Client: The target is a DUF1934 domain-containing protein from Thomasclavelia: MMEPIKVKYRSVFKYDSHQETIKFDTNGYLKNTSNGKTISFKGDKEIKIEIMLDKVILHNGKSVLHLVLNDEIVNEYETDYGVVLLKTKLISYQYENPLKLRYELYDGNNLISSVYLMVSYLQLEN

The starting antibody Fv is: VH: EVQLVESGGGLVQPGRSLRLSCTASGFTFEKYSMSWVRQAPGKGLEWVAEIQTAKFNNHTEYAESVKGRFTISRDDSKSIVYLQMNSLRTEDTALYYCTRDELYLDGETSFYDTYMDVWGKGTTVTVSS VL: DIQMTQSPSSVSASVGDRVTITCRASQSIDNALNWYQQKPGKAPKLLIYAASRLQSGVPSRFSGSGSGTDFTLTISSLQPEDFASYFCQQSFTTIYTFGGGTKVEME

Predicted starting complex, target first:
């Protein structure tokens, strides 16, 4: 059920005085399910994106962020310095190809970053 | 003033190695992706390599023509980008430019475009026996 | 890799002329297309990014249009300082490629 795809991944983290970008084109896999789809590929770590109607779960290695429309989620996020608590707010969400997300990351009530993520994919022919 | 200054070019024999340096000033170097672009005498532009930021583990990309022979790297503490060129061939003869790579983002559509908004003056590499 | 085919390879023109340069991509690149100007002996300079957006400091006589595979750079009224070579470049993939260039020279 894992279909091979080519993935275009683009992310921008906006901070108060600067921004940081992440981009790569790679091969990956698409899994369609009854309630959504999952895109998986290797960036610097294994990346998995679980895509549902009103929810996205972002996996970067062992680190996981839950993004839920109209909700604020506190996440236990693994870093090199241990587990930190990050709050996420999903601001906008387009689940069709390309997947497009805008979400905010908070430490408590302090905004750390506004994040833009785009993932587009092309199914490889058999 | 934003500046990129390349150095390390010269005349080398085929099969030998050369390392180019690009010193950046006037901007927050560690927040930008950087590229090398080359131009053979009387020819057009050819992108060679790009290195992204430390947040993305200094991810690199290479043109097929140089993959396996060239290595791009950066030292954020010195604001320098390097291009290590091994197994040089005569077709590597060119003027080598360092570029700062900027991003356009349309927040509503999440459209992304990467472009080279700052260029150095280049350093010449001649590969000849 | 995405191949960029640029035409014409050269054009002879006079001051005041309208000059049109085209660039065709071997596959759709959306609007991820940039234009650069290079004067003899100088480094390239960014003119247009995202197909149609003018870089700061670039005169309004320069314009870009197109999306998908076909793109156009237009100089509405050529000035003496516009005699130069022009290059398109795609950034749709992480393997960037340039067109072969168009030399705009005095008639």
């Amino acid at each position: 059920m894992m279909e091979p795809i080519k993935v275009k991944y683009r992310s921008v983290f906006k901070y108060d005085s600067h921004q940081e970008t992440i981009k790569f084109d790679t091969n990956g896999y698409l899994k369609n399910t009854s309630n959504g789809k999952t895109i998986s590929f290797k960036g610097d770590k294994e990346i998995k994106i679980e895509i549902m109607l009103d929810k996205v779960i972002l996996h970067n290695g062992k680190s996981v962020l839950h993004l839920v429309l109209n909700d604020e989620i506190v996440n236990e996020y693994e870093t090199d310095y241990g587990v930190v608590l990050l709050k996420t707010k999903l601001i906008s969400y387009q689940y069709e190809n390309p997947l497009k997300l805008r979400y905010e990351l908070y430490d408590g009530n302090n905004l750390i970053s506004s994040v833009y993520l785009m993932v587009s994919y092309l199914q490889l022919e058999n | 003033e934003v500046q990129l200054v390349e150095s390390g070019g010269g005349l080398v024999q085929p099969g030998r190695s050369l390392r180019l340096s690009c010193t950046a000033s006037g901007f927050t170097f560690e927040k930008y992706s950087m590229s090398w672009v080359r131009q053979a005498p009387g020819k057009g532009l050819e992108w060679v390599a790009e290195i992204q930021t430390a947040k993305f583990n200094n991810h690199t990309e290479y043109a097929e023509s140089v993959k396996g022979r060239f290595t791009i790297s950066r030292d954020d503490s010195k604001s320098i980008v390097y291009l290590q060129m091994n197994s040089l061939r005569t077709e590597d003869t060119a003027l080598y430019y360092c570029t700062r790579d900027e991003l356009y983002l349309d927040g509503e559509t999440s459209f992304y475009d990467t472009y080279m908004d700052v260029w150095g003056k280049g350093t010449t590499v001649t590969v000849s026996s | 890799d995405i191949q960029m085919t640029q035409s014409p390879s050269s054009v002879s023109a006079s001051v005041g002329d309208r000059v049109t340069i085209t660039c065709r991509a071997s596959q759709s690149i959306d609007n991820a297309l940039n234009w650069y100007q290079q004067k003899p002996g100088k480094a390239p300079k960014l003119l247009i990014y995202a197909a149609s957006r003018l870089q700061s400091g670039v005169p309004s006589r320069f314009s870009g249009s197109g999306s998908g595979t076909d793109f156009t750079l237009t100089i509405s009224s050529l000035q003496p300082e516009d005699f130069a070579s022009y290059f398109c470049q795609q950034s749709f993939t992480t393997i960037y490629t340039f067109g072969g260039g168009t030399k705009v020279e005095m008639e």

Consultant: The structures, and every verdict on whether binding strengthens, weakens or holds, are computed rather than measured.

Client: Describe the change in predicted affinity resulting from the first trial, LC T93L. Numbering is sequential along each chain; LC and HC mark the light and heavy chains, and unprefixed residues are the target's.

Consultant: Predicted affinity falls. This CDR-L3 threonine only grazes R10 and D25, yet with leucine the antibody has no reliable placement. Such faint contacts don't explain the loss.

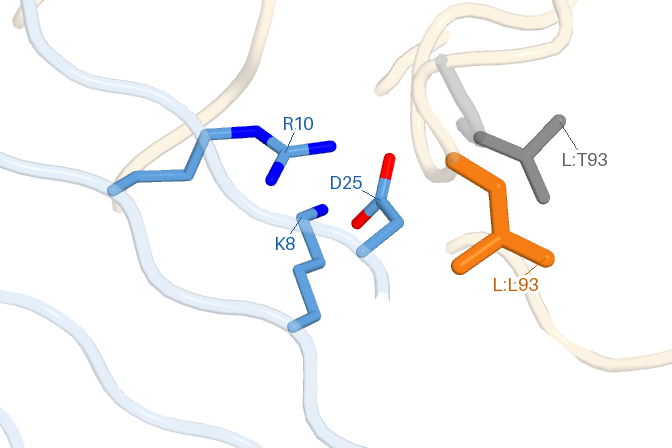
LC T93L near target K8, R10 and D25, with the old side chain gray, the new one orange and target residues blue. Only one of the repeated predictions is pictured each time, with dashes for its possible hydrogen bonds; the text counts only contacts that most of the models share.

Client: Is LC Y96D harmful or helpful to the complex?

Consultant: Very harmful, by prediction. The CDR-L3 tyrosine brushes K23, and the aspartate variant yields no convincing complex. A negative charge near lysine sounds attractive, but the shorter side chain may neither reach it nor support the loop as the ring does.

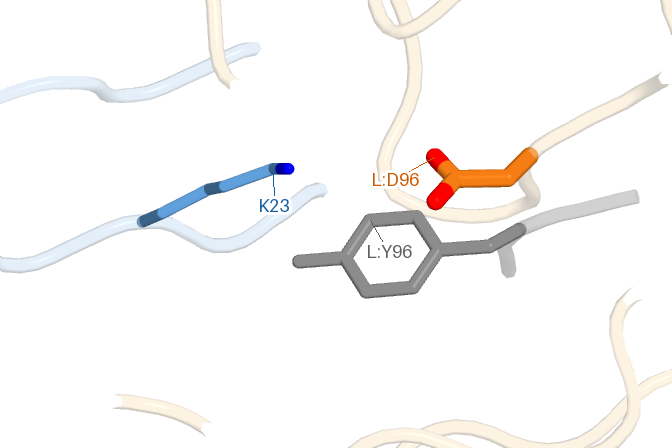
LC Y96D beside target K23.

Client: Is the HC L103Y variant a stronger binder?

Consultant: No, it is expected to bind about as well, so leucine stays. Both side chains rest against V12 and T21 from CDR-H3. Tyrosine adds packing and a hydrogen bond with Q19, which may only repay the cost of taking polar groups out of water.

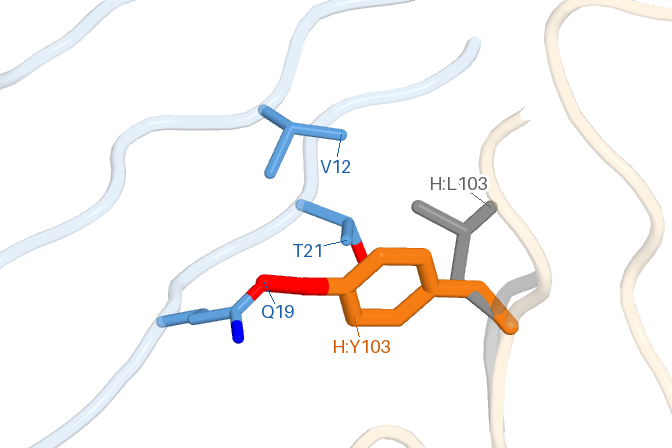
HC L103Y with target V12, Q19 and T21.

Client: Suppose someone swaps in HC Y112W. Would that be an upgrade for binding?

Consultant: No, a large predicted downgrade. This CDR-H3 tyrosine lies against R10, V12 and M118 on the target's strands. With tryptophan, no dependable binding mode emerges, suggesting that the larger ring is hard to accommodate.

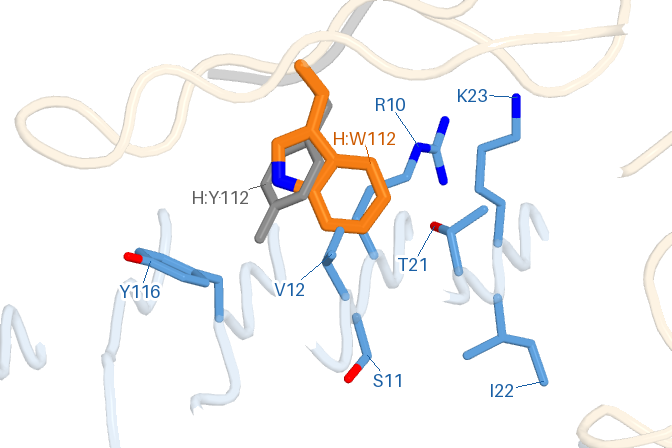
HC Y112W among target residues including R10, V12 and Y116.

Client: Does LC T94F improve complementarity at the interface?

Consultant: No, modelled binding worsens sharply. The CDR-L3 threonine sits against K23 and makes a backbone hydrogen bond with D25. The phenylalanine variant can't be placed with confidence, perhaps because its bulk prevents that close approach.

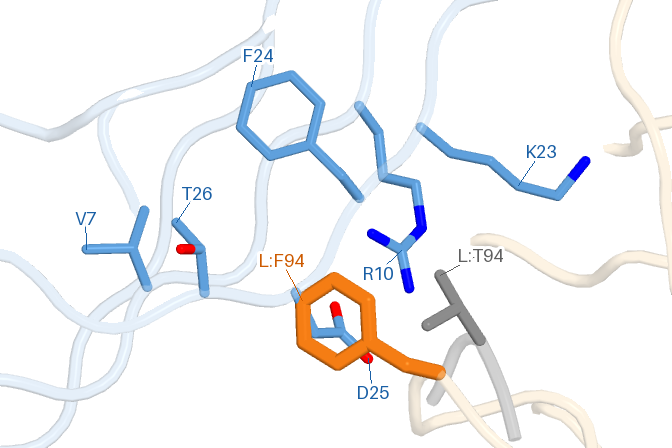
LC T94F laid onto the earlier design's pose, near target K23, F24 and D25.

Client: What happens to predicted affinity with HC K55W?

Consultant: It falls steeply. The CDR-H2 lysine leans on F13, while tryptophan leaves the binding geometry uncertain. A slim, flexible chain probably fits beside that ring where a rigid indole cannot. The starting sequence remains the working design.

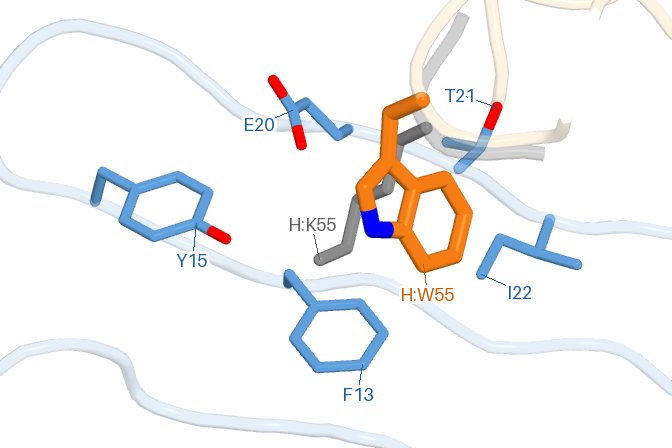
HC K55W laid onto the earlier design's pose, near target F13, Y15, E20 and I22.

Client: Does HC K31R help or harm the complex?

Consultant: It is predicted to help, and joins the working design. In CDR-H1, arginine keeps lysine's packing and hydrogen bond with H18 but gives up the packing and salt bridge with E20. Its flat guanidinium group may suit the histidine better, though the contacts alone don't explain the gain.

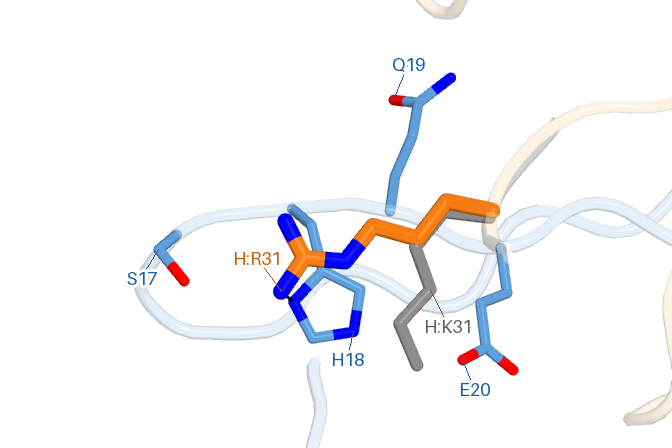
HC K31R with target S17, H18, Q19 and E20.

Client: Does adding HC S110V make a stronger binder?

Consultant: No, the prediction is a weaker one, so serine stays. In the working design this CDR-H3 serine has no persistent contact, whereas valine meets K100 and Y116. HC T109 gains a backbone hydrogen bond with K100 and HC Y112 touches V12, but LC F92 loses its backbone hydrogen bond with K8. That loss may outweigh the additions.

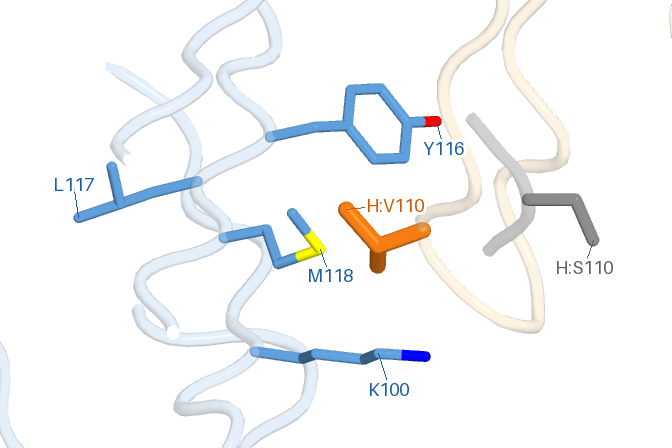
HC S110V with target K100, Y116, L117 and M118.

Client: Would swapping in LC F92P be an upgrade?

Consultant: No, a severe downgrade in computed binding. This CDR-L3 phenylalanine touches K8 and forms backbone hydrogen bonds with K8 and R10. The proline variant has no trustworthy pose. Proline lacks an amide hydrogen and restricts the backbone, which plausibly disrupts that pairing.

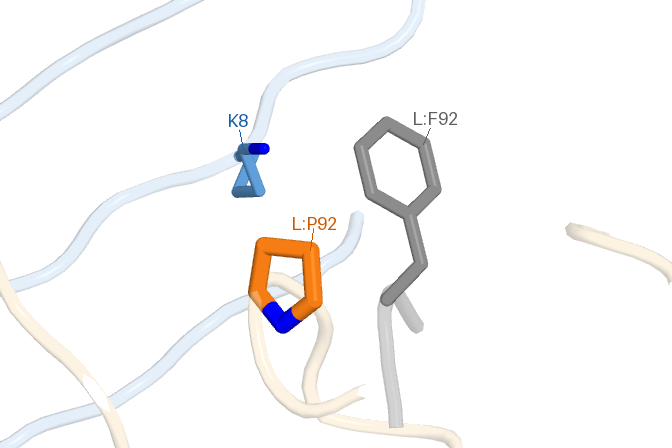
LC F92P beside target K8.

Client: Does HC Y112I improve the fit with the target?

Consultant: Yes, predicted binding improves, and the mutation is carried forward. Unlike in the starting design, the tyrosine now has no lasting target contact, and neither does isoleucine. Elsewhere in CDR-H3, HC L103 gains packing with K23, the backbone hydrogen bond with Q19 passes from HC L103 to HC L105, and HC G107 gains one with K14. Since tryptophan fares poorly here, less bulk may let the loop settle better.

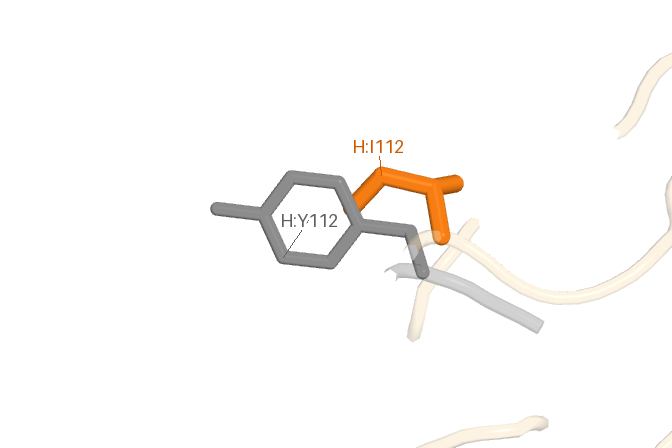
HC Y112I, with no target residue close enough to be drawn.

Client: How does predicted affinity respond to HC S33F?

Consultant: It falls, and the mutation is dropped. The CDR-H1 serine makes no consistent contact, while phenylalanine reaches T21 and K23. HC L103 trades K23 for V12 and HC I112 meets R10 and S11, but the backbone hydrogen bonds of HC L105 and HC G107 disappear. The ring may be crowding CDR-H3 out of a better arrangement.

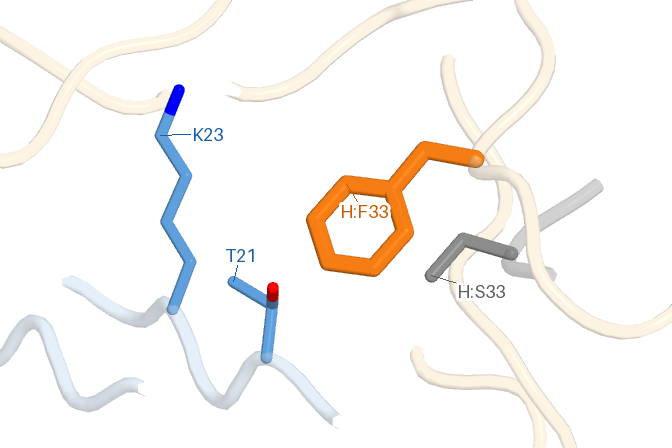
HC S33F with target T21 and K23.

Client: Is HC F111Y harmful or helpful?

Consultant: Strongly harmful in the modelled complex. The CDR-H3 phenylalanine lies against R10 and V12; tyrosine contacts M118 instead, and the antibody shifts. HC I112 picks up R10, S11 and V12, but HC N57 loses its hydrogen bond with D44, HC L103 leaves K23 and HC L105 leaves K14. The added hydroxyl may be unwelcome where the ring meets nonpolar surface.

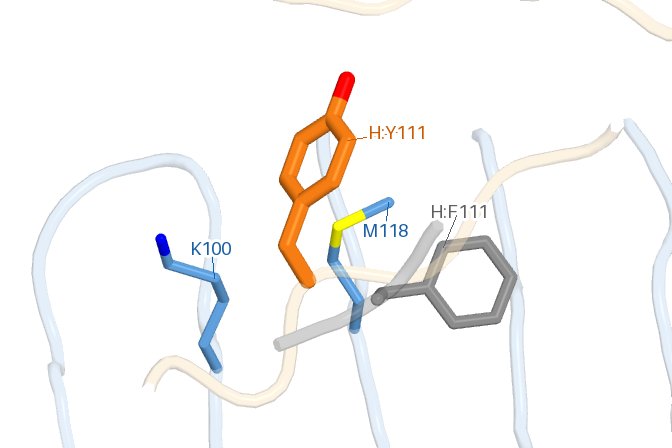
HC F111Y near target K100 and M118, with the old binder laid onto the new pose.

Client: Is the LC F92W variant a stronger binder?

Consultant: No, it is predicted to be far weaker, so the working design stands. Tryptophan presses against K8 and keeps the backbone hydrogen bond with R10, but loses the one with K8. Those linking HC L105 to Q19 and HC G107 to K14 also go. Together with proline, this suggests that the position needs both a suitable backbone shape and limited bulk.

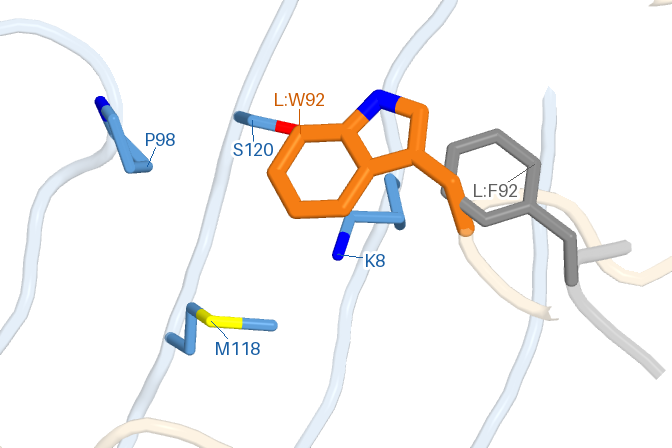
LC F92W with target K8, P98, M118 and S120.

Client: Suppose someone swaps in HC Y104S. Is that an upgrade?

Consultant: Yes, a predicted upgrade, and it is kept. This CDR-H3 tyrosine only skims Q19 and T21, and serine skims just Q19. HC F111 gains packing with S11 and L117, and the backbone hydrogen bond with Q19 returns from HC L105 to HC L103. HC G107 loses its bond with K14, and HC E108 its packing with R102. Removing a little-used ring may let the loop seat HC F111 more fully.

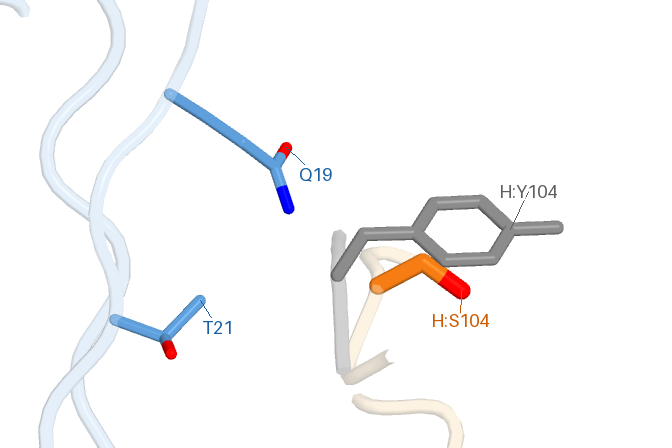
HC Y104S with target Q19 and T21.

Client: Which design comes out best overall?

Consultant: The one combining HC K31R, HC Y104S and HC Y112I, with a confidently modelled interface and far better predicted binding than the start: VH: EVQLVESGGGLVQPGRSLRLSCTASGFTFERYSMSWVRQAPGKGLEWVAEIQTAKFNNHTEYAESVKGRFTISRDDSKSIVYLQMNSLRTEDTALYYCTRDELSLDGETSFIDTYMDVWGKGTTVTVSS VL: DIQMTQSPSSVSASVGDRVTITCRASQSIDNALNWYQQKPGKAPKLLIYAASRLQSGVPSRFSGSGSGTDFTLTISSLQPEDFASYFCQQSFTTIYTFGGGTKVEME

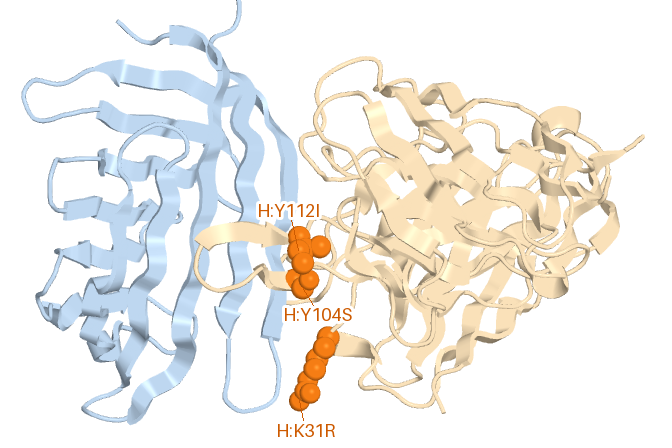
The whole final complex, with the target pale blue, the binder pale orange and the side chains that differ from the start as orange spheres.

Client: What does this target want from a binder?

Consultant: The predictions favor nonpolar CDR-H3 side chains across its strands: HC F111 over R10 to V12 and Y116 to M118, HC L105 against V12, K14 and Y116, and HC L103 against T21 and K23. Acidic partners meet its positive charges, with HC D113 pairing with K8 and R10, HC E108 with R102, and HC E50 with K23.

Around these, they favor arginine at HC 31 against H18, flexible lysine at HC 55 beside F13, and HC F56 against I22 and F24. CDR-L3 is best left as it starts, with LC F92 making backbone hydrogen bonds to K8 and R10, small polar LC T94 bonding to D25, and LC Y96 to K23.

They also favor smaller residues than tyrosine at HC 104 and HC 112. They disfavor extra bulk at HC 33, HC 55, HC 110 and LC 92 to 94, proline at LC 92, aspartate at LC 96, and a hydroxyl on HC F111. A new contact should be weighed against what it displaces elsewhere.